Researcher: The surface this nanobody covers is a patch of helices and adjoining loops on bacterial 7,8-dihydroneopterin aldolase. Numbering runs sequentially along each chain, with no antibody scheme.

The target is: MEIIRLNNMIFYAHHGYYRAERELGQKFEVDVEMECDLSRAVESDDLNDTINYKEVYEHISRIFNSSKFTLLETLADKIAQHILESFLVESVRIRVRKPQVSLNGFLDNVEVELFRSKGS

The starting nanobody is: QVQLVESGGGLVQAGGSLRLSCAASGFTFSKNMMGWYRQAPGKQRELVAAITSTGFETYADFVEGRFTISRGNAKNTVYLQMNSLSVEDTAVYYCATGRPRGSSNWEGYWGQGTQVTVSS

Here is the predicted structure of the unmutated complex.
Amino acid sequence: MEIIRLNNMIFYAHHGYYRAERELGQKFEVDVEMECDLSRAVESDDLNDTINYKEVYEHISRIFNSSKFTLLETLADKIAQHILESFLVESVRIRVRKPQVSLNGFLDNVEVELFRSKGS
Amino acid sequence: QVQLVESGGGLVQAGGSLRLSCAASGFTFSKNMMGWYRQAPGKQRELVAAITSTGFETYADFVEGRFTISRGNAKNTVYLQMNSLSVEDTAVYYCATGRPRGSSNWEGYWGQGTQVTVSS
């Protein structure tokens, strides 16, 4: 099995629990790793035999912009399940980061990672 | 066994409209992605539109907003509303279900097709 990665996709969207997050929006960073069989694509050199990463990006962008979720976990799960349905992949790993949260200290971001596979 | 039966094709003048239907049986329709492909004489079969089990729609670039895919889960039927037809849309249109193989191909089942002919 081979892996295709889309690294650090950036979206501005209105997901979150707090009113300010939902009303003002914020930056989100997304990583996607897809486990897939690329043996045919390597043989054919044909875009139709591989995962079109432009389409993957466009689908994720539409999900980010077409809905609002309270939890990052819910958003990441929706993205993962959509990719599993729409693309010929065996598994997908999603990382979603949102920037700097208000705490009694500072950190770079909060990240949720989840993994989904066919049959799970 | 899986059966996909297309209907609604025919002869139409350029600028006209047609609505294609595909009745599906032999699988759990509501949990499966559905799609429409077309093939003109001497050309490769190409994706026209797809719709996920959750209603996420995708379209080929050549559609340019003219077609709409939809599904009626209660009727086990997928539809393609085609507006503003041109001679270049003349093809056999196929209903499909299964898993995409890359962005343009599917692994799964295909219907027999319905002819759409657009006259100038």

How do they meet?

Modeller: Every structure and binding effect here is a computed prediction, not a measurement. In the binder's CDR2, Phe56 rests against target His59, Arg62, Ile63 and His82, while Thr52 and Ser53 join CDR1's Met33 around target Glu85. CDR3 reaches target Asn48, Asn52, Leu88 and their surroundings. Each trial mutates the best design so far, called the template.

Researcher: What does Arg99→Ala/Arg101→Lys do in CDR3?

Modeller: It is predicted to impair binding severely. Binder Arg99 lies against target Leu88 and Lys118 and hydrogen-bonds to the Val89 backbone, while binder Arg101 sits near target Arg40. Alanine plausibly gives up that reach, but the variant cannot be placed reliably, and neither mutation is isolated.

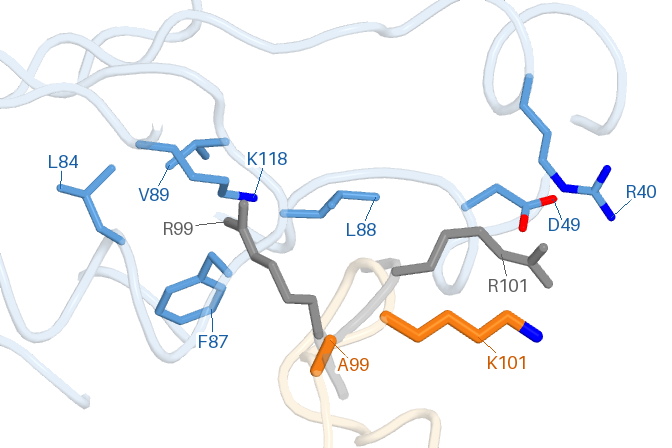
Arg99→Ala/Arg101→Lys, with old side chains gray, new ones orange, and target residues including Arg40, Leu88 and Lys118 blue. Only one of the repeated predictions is pictured each time, with dashes for its possible hydrogen bonds; the text counts only contacts that most of the models share.

Researcher: And Arg101→Asp/Ser104→Asn, in the same loop?

Modeller: A large predicted loss. Aspartate might seem a better neighbour for positive target Arg40, and asparagine replaces a serine touching target Asn48. No dependable pose emerges, so contacts cannot explain the result.

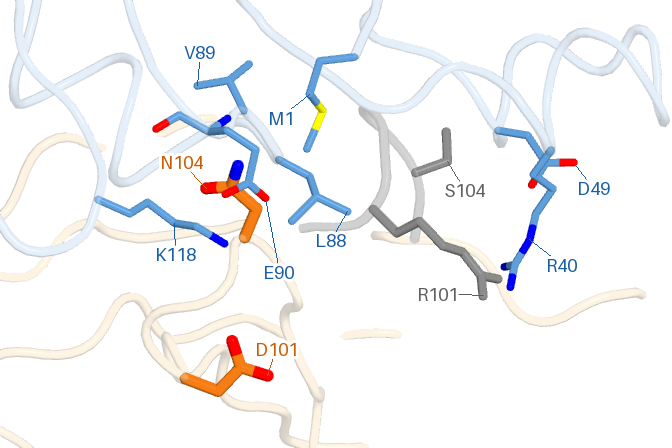
Arg101→Asp/Ser104→Asn, shown with target Arg40, Asp49 and Leu88.

Researcher: What about Pro100→Met/Arg101→Leu?

Modeller: This pair is predicted to improve binding and becomes the template. Binder Pro100 simply touches target Ser86; methionine adds contact with Phe87 and backbone-to-backbone hydrogen bonds with Ser86 and Leu88. Unlike proline, it has a backbone NH to donate, which may help. Binder Leu101 removes a positive charge near target Arg40 and settles against Asp49, Thr50 and Leu88. Either mutation could supply the gain.

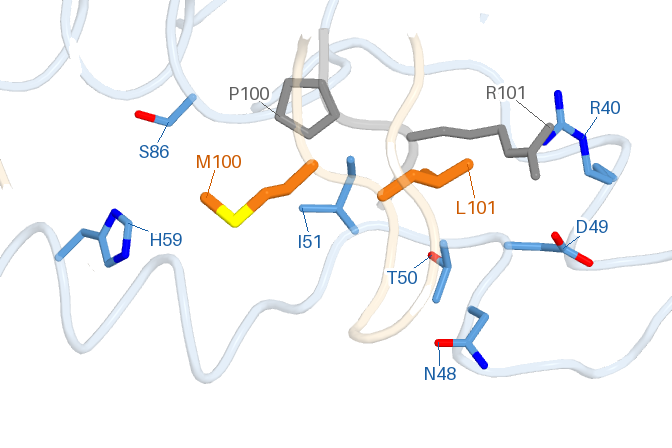
Pro100→Met/Arg101→Leu, shown with target Arg40, Asp49, Thr50 and Ser86.

Researcher: How does Leu101→Arg/Asn105→Pro fare, also in CDR3?

Modeller: It is expected to be a much weaker binder. The nanobody shifts, and its Arg101 only grazes target Asn48, Thr50 and Leu88. Binder Asn105 hydrogen-bonds to target Asp49 and the Asn48 backbone, whereas proline, lacking a donor, makes no lasting contact. The bond from binder Met33 to target Glu85 also goes.

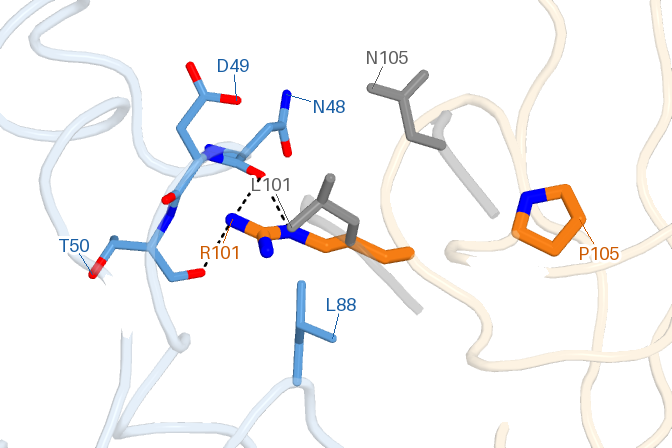
Leu101→Arg/Asn105→Pro, shown with target Asn48, Asp49, Thr50 and Leu88.

Researcher: And Leu101→Arg/Gly102→Ser?

Modeller: A predicted gain, carried forward as the template. Despite nearby target Arg40, binder Arg101 lies along target Asp49, Thr50, Ile51 and Leu88, hydrogen-bonding to the Asp49 backbone and pairing backbones with Asn52. Binder position 102 trades a backbone bond with target Thr50 for contact with Asn52, and binder Ser103 switches its hydrogen bonding from target Asn48 to Glu55. Since the previous trial also introduces Arg101, its value seems to depend on the surrounding loop.

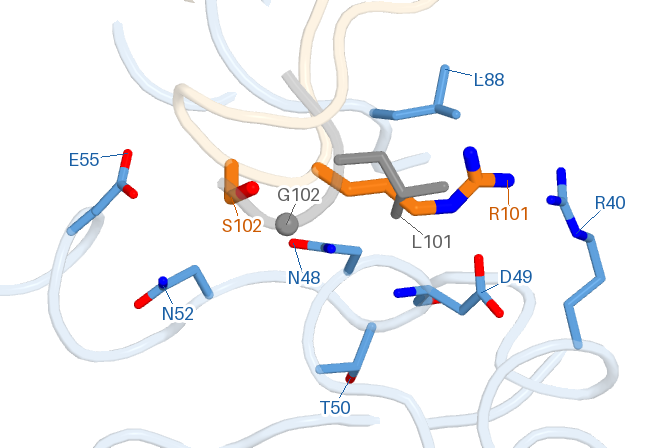
Leu101→Arg/Gly102→Ser, shown with target Asp49, Thr50, Asn52 and Glu55.

Researcher: What follows from Thr52→Lys/Met100→Leu, spanning CDR2 and CDR3?

Modeller: It is expected to hurt considerably. Binder Thr52 touches target Glu85, and binder Met100 touches target Phe87. Lysine offers a complementary charge but may be too long, and branched leucine may fit differently. Without a trustworthy pose, both ideas remain guesses.

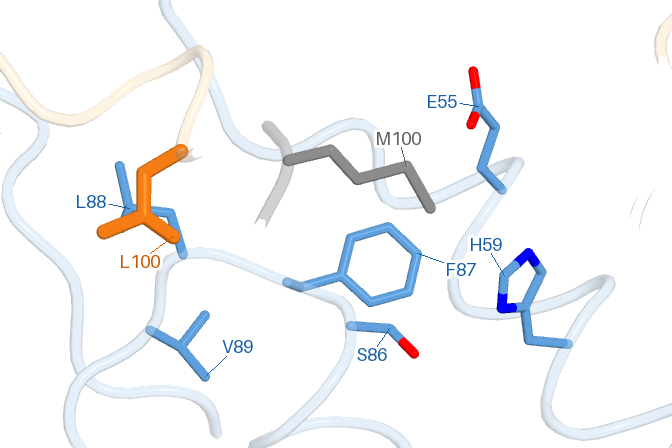
Met100→Leu, shown with target Ser86, Phe87 and Leu88.

Researcher: How about Met100→Gln/Arg101→Asn?

Modeller: Predicted binding is greatly impaired, and the variant's placement is uncertain. Glutamine is more polar than the methionine beside target Phe87, and asparagine is probably too short to reproduce arginine's spread from target Asp49 to Leu88.

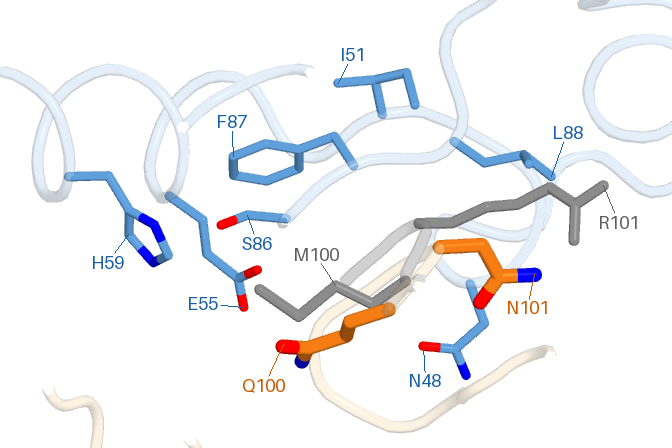
Met100→Gln/Arg101→Asn, shown with target Ile51, Phe87 and Leu88.

Researcher: What does Met33→Arg/Asn105→Ser do, across CDR1 and CDR3?

Modeller: It brings a large predicted loss. Binder Arg33 touches target Glu85 and Ser86 but lacks the hydrogen bond that methionine's backbone makes to Glu85, and no salt bridge appears. Binder Ser105 preserves asparagine's contacts with target Asn48. That points tentatively to position 33, although the pair does not separate the effects.

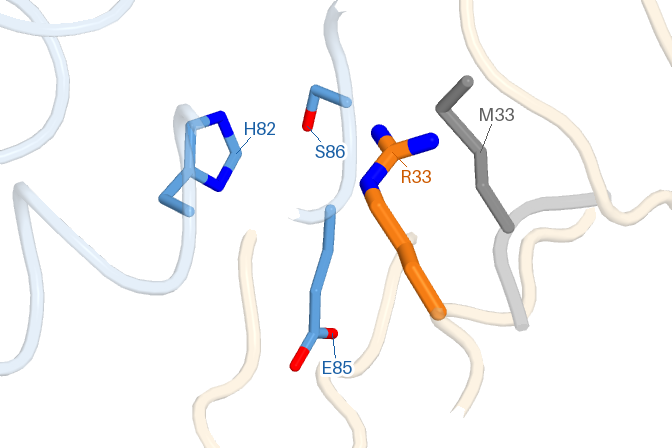
Met33→Arg, shown with target His82, Glu85 and Ser86.

Researcher: And Glu57→Asp/Arg99→Asp, in CDR2 and CDR3?

Modeller: This is expected to be a far weaker binder, with no credible pose. In the template, the backbone of binder Glu57 bonds to target Arg62, and binder Arg99 bonds to the backbone of target Leu84, Phe87 and Val89. An aspartate side chain cannot donate to backbone carbonyls, which may account for the loss.

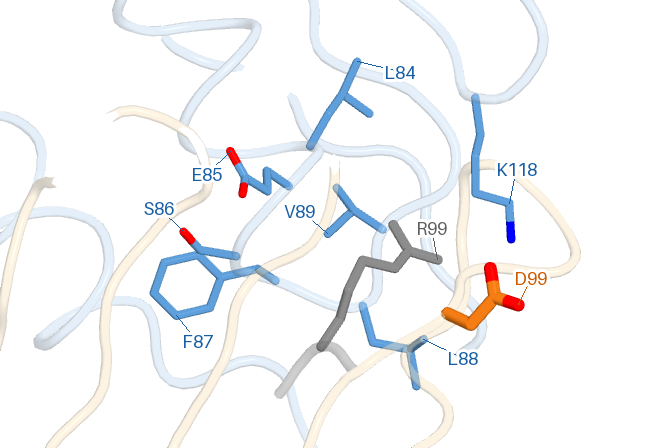
Arg99→Asp, shown with target Leu84, Phe87, Val89 and Lys118.

Researcher: What about Thr52→Tyr/Arg99→Thr?

Modeller: That is predicted to impair binding sharply. Tyrosine could crowd target Glu85, where the small threonine sits, while binder Thr99 probably cannot span target Leu84 to Val89 as arginine does. The new contacts are too uncertain to confirm either.

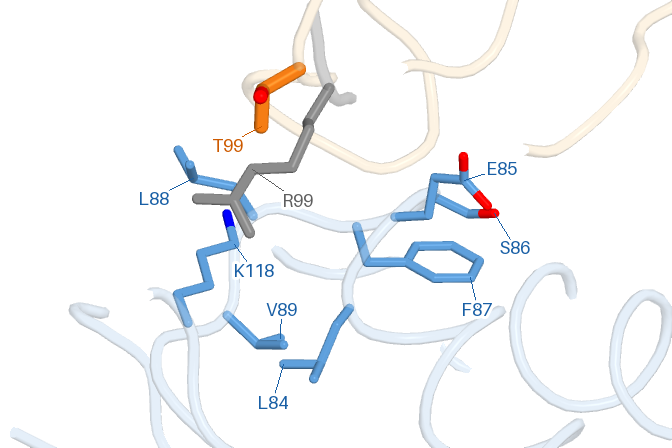
Arg99→Thr, shown with target Leu84 through Val89.

Researcher: How does Thr52→Lys/Phe56→Tyr fare, entirely within CDR2?

Modeller: The predicted loss is large, and no reliable arrangement emerges. Lysine again replaces the threonine beside target Glu85, while tyrosine adds a hydroxyl to the ring lying against target Ile63 and His82. Both Lys52 variants fare poorly, but each carries another mutation.

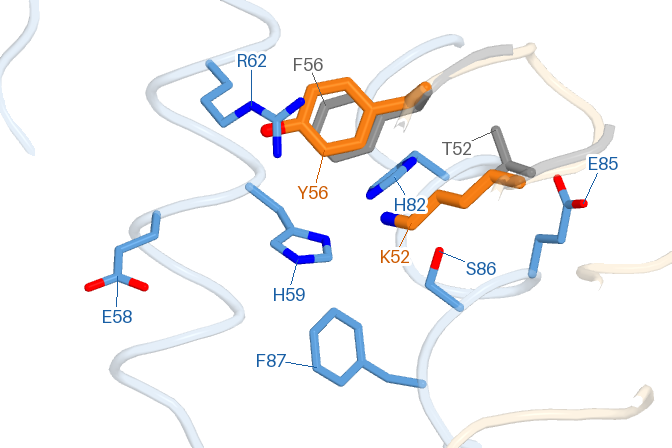
Thr52→Lys/Phe56→Tyr, shown with target His59, Arg62, His82 and Glu85.

Researcher: And Arg101→His/Ser103→Met in CDR3?

Modeller: It is expected to hurt. Binder His101 keeps much of arginine's footprint but loses target Ile51 and the hydrogen bond to the Asp49 backbone. Binder Met103 retains its backbone bond to target Glu55, replacing the hydroxyl's bond with simple contact. Those lost polar links may outweigh any relief of repulsion from target Arg40.

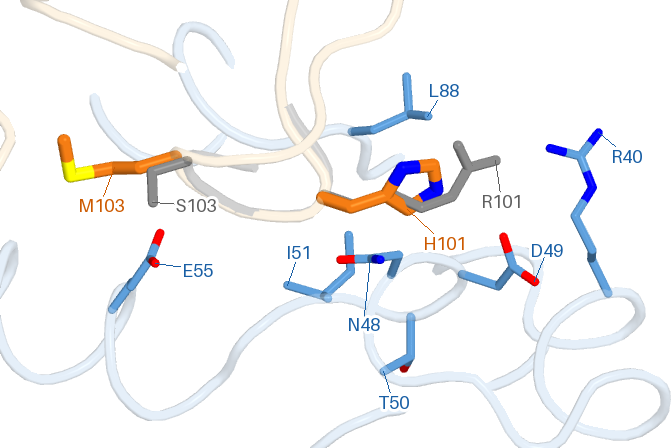
Arg101→His/Ser103→Met, shown with target Arg40, Asp49, Ile51 and Glu55.

Researcher: What happens with Arg99→Pro/Met100→Gly?

Modeller: Binding is predicted to be heavily impaired. Binder Pro99 has only a backbone bond to target Lys118 in place of arginine's network, and binder Gly100 merely brushes target Glu85 through Leu88. Glycine's flexibility may undermine the backbone pairing that methionine makes. A new salt bridge from binder Arg101 to target Glu55 does not compensate.

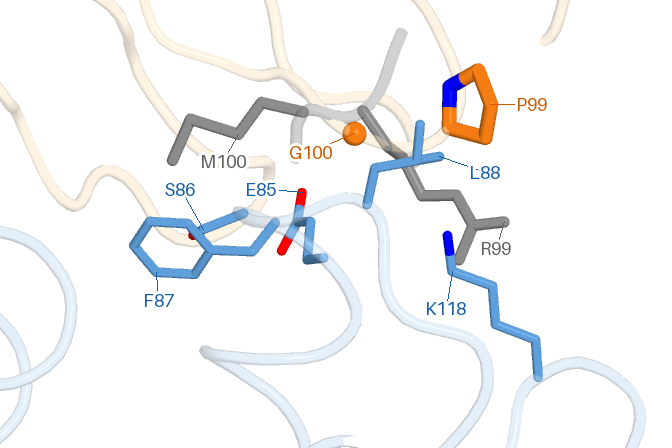
Arg99→Pro/Met100→Gly, shown with target Ser86, Phe87, Leu88 and Lys118.

Researcher: What about Met33→Ala/Met100→Pro?

Modeller: A steep predicted loss, with the binding geometry unresolved. Alanine shortens a side chain that touches target Ser86. Restoring binder Pro100 removes the backbone NH, probably disrupting the pairing with target Ser86 and Leu88.

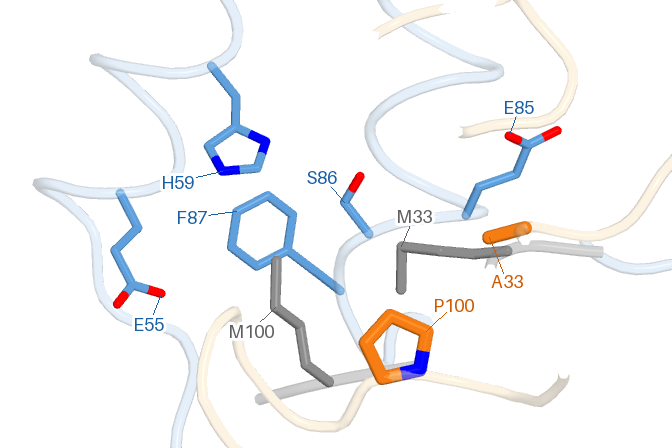
Met33→Ala/Met100→Pro, shown with target Glu85, Ser86 and Phe87.

Researcher: And Phe56→Tyr/Arg99→Asn?

Modeller: The variant is expected to be a much weaker binder. Its Tyr56 gains a hydrogen bond to target Arg62 but leaves His59. Its Asn99 bonds to target Lys118 and the Glu85 backbone, giving up arginine's bonds to Leu84, Phe87 and Val89. The new hydrogen bonds apparently do not make up for those displaced.

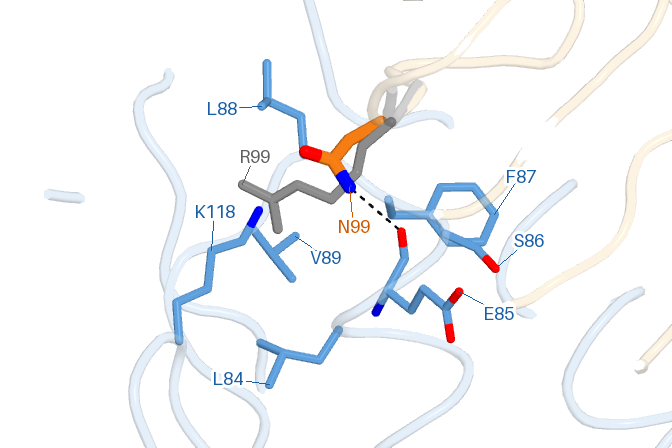
Arg99→Asn, shown with target Leu84, Glu85, Val89 and Lys118.

Researcher: How does Thr52→Glu/Ser103→Gly turn out?

Modeller: It is expected to hurt badly. Binder Glu52 hydrogen-bonds to target His82 but puts a negative charge beside Glu85, which loses its bonds to the backbones of binder Met33 and Ser53. Repulsion is a plausible cause. Binder Gly103 also lacks serine's side-chain bond to target Glu55, keeping just the backbone one.

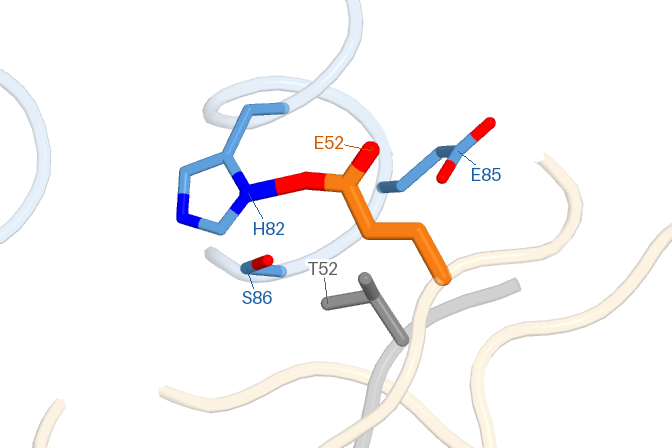
Thr52→Glu, shown with target His82, Glu85 and Ser86.

Researcher: What does Met33→Gly/Asn105→Ser do?

Modeller: It is predicted to impair binding greatly. Binder Ser105 again holds target Asn48, while binder Gly33 keeps the backbone bond to target Glu85 but loses Ser86. Farther away, binder Phe56 leaves target His59, Arg62 and His82 for Phe69 and Lys78. Methionine's bulk may help orient the nanobody, though a cost from Ser105 cannot be excluded.

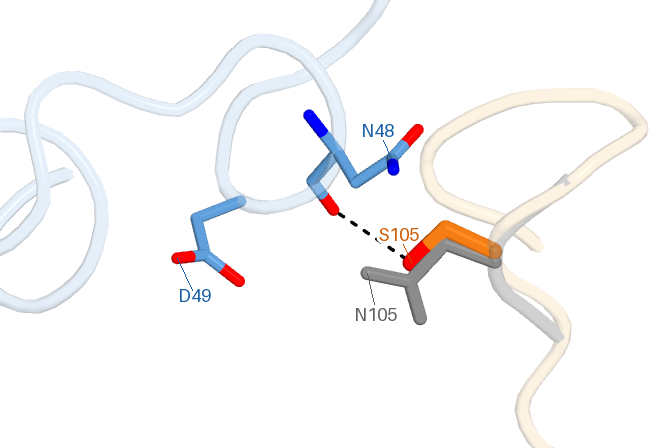
Asn105→Ser, shown with target Asn48 and Asp49.

Researcher: Which design comes out best overall?

Modeller: The template carrying Pro100→Met/Gly102→Ser, with its original Arg101 restored. It is expected to be a much stronger binder than the starting nanobody, and confidence in its modelled interface is moderate.

Its sequence is: QVQLVESGGGLVQAGGSLRLSCAASGFTFSKNMMGWYRQAPGKQRELVAAITSTGFETYADFVEGRFTISRGNAKNTVYLQMNSLSVEDTAVYYCATGRMRSSSNWEGYWGQGTQVTVSS

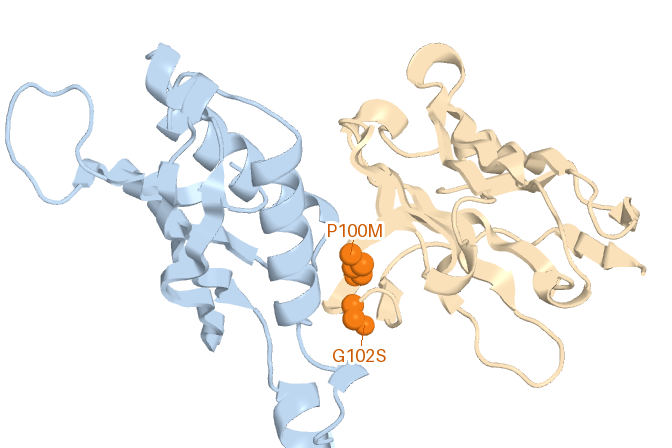
The whole final complex, with the target pale blue, the binder pale orange and side chains that differ from the start as orange spheres.

Researcher: What does this target want from a binder?

Modeller: The predictions favor a CDR3 that hydrogen-bonds to exposed target backbone, though paired mutations make each preference an inference. At binder position 99, that means arginine's long donor side chain reaching target Leu84, Phe87 and Val89. Position 100 suits methionine, with a free backbone NH and a nonpolar chain against target Phe87. Binder Arg101, accompanied by Ser102, covers target Asp49 to Asn52. A small hydroxyl at binder 103 serves target Glu55, binder Asn105 holds target Asn48, and binder Glu107 forms a salt bridge with target Arg40.

In the other loops, the predictions favor binder Met33 and small, neutral Thr52 and Ser53 around target Glu85, with binder Phe56's unsubstituted ring against the helices. They disfavor variants that shorten binder Arg99, put charge or bulk at 52, replace Met33, or place proline at 99, 100 or 105. Charge matching alone appears a poor guide here, and side chains that preserve the backbone hydrogen bonds look the better choice.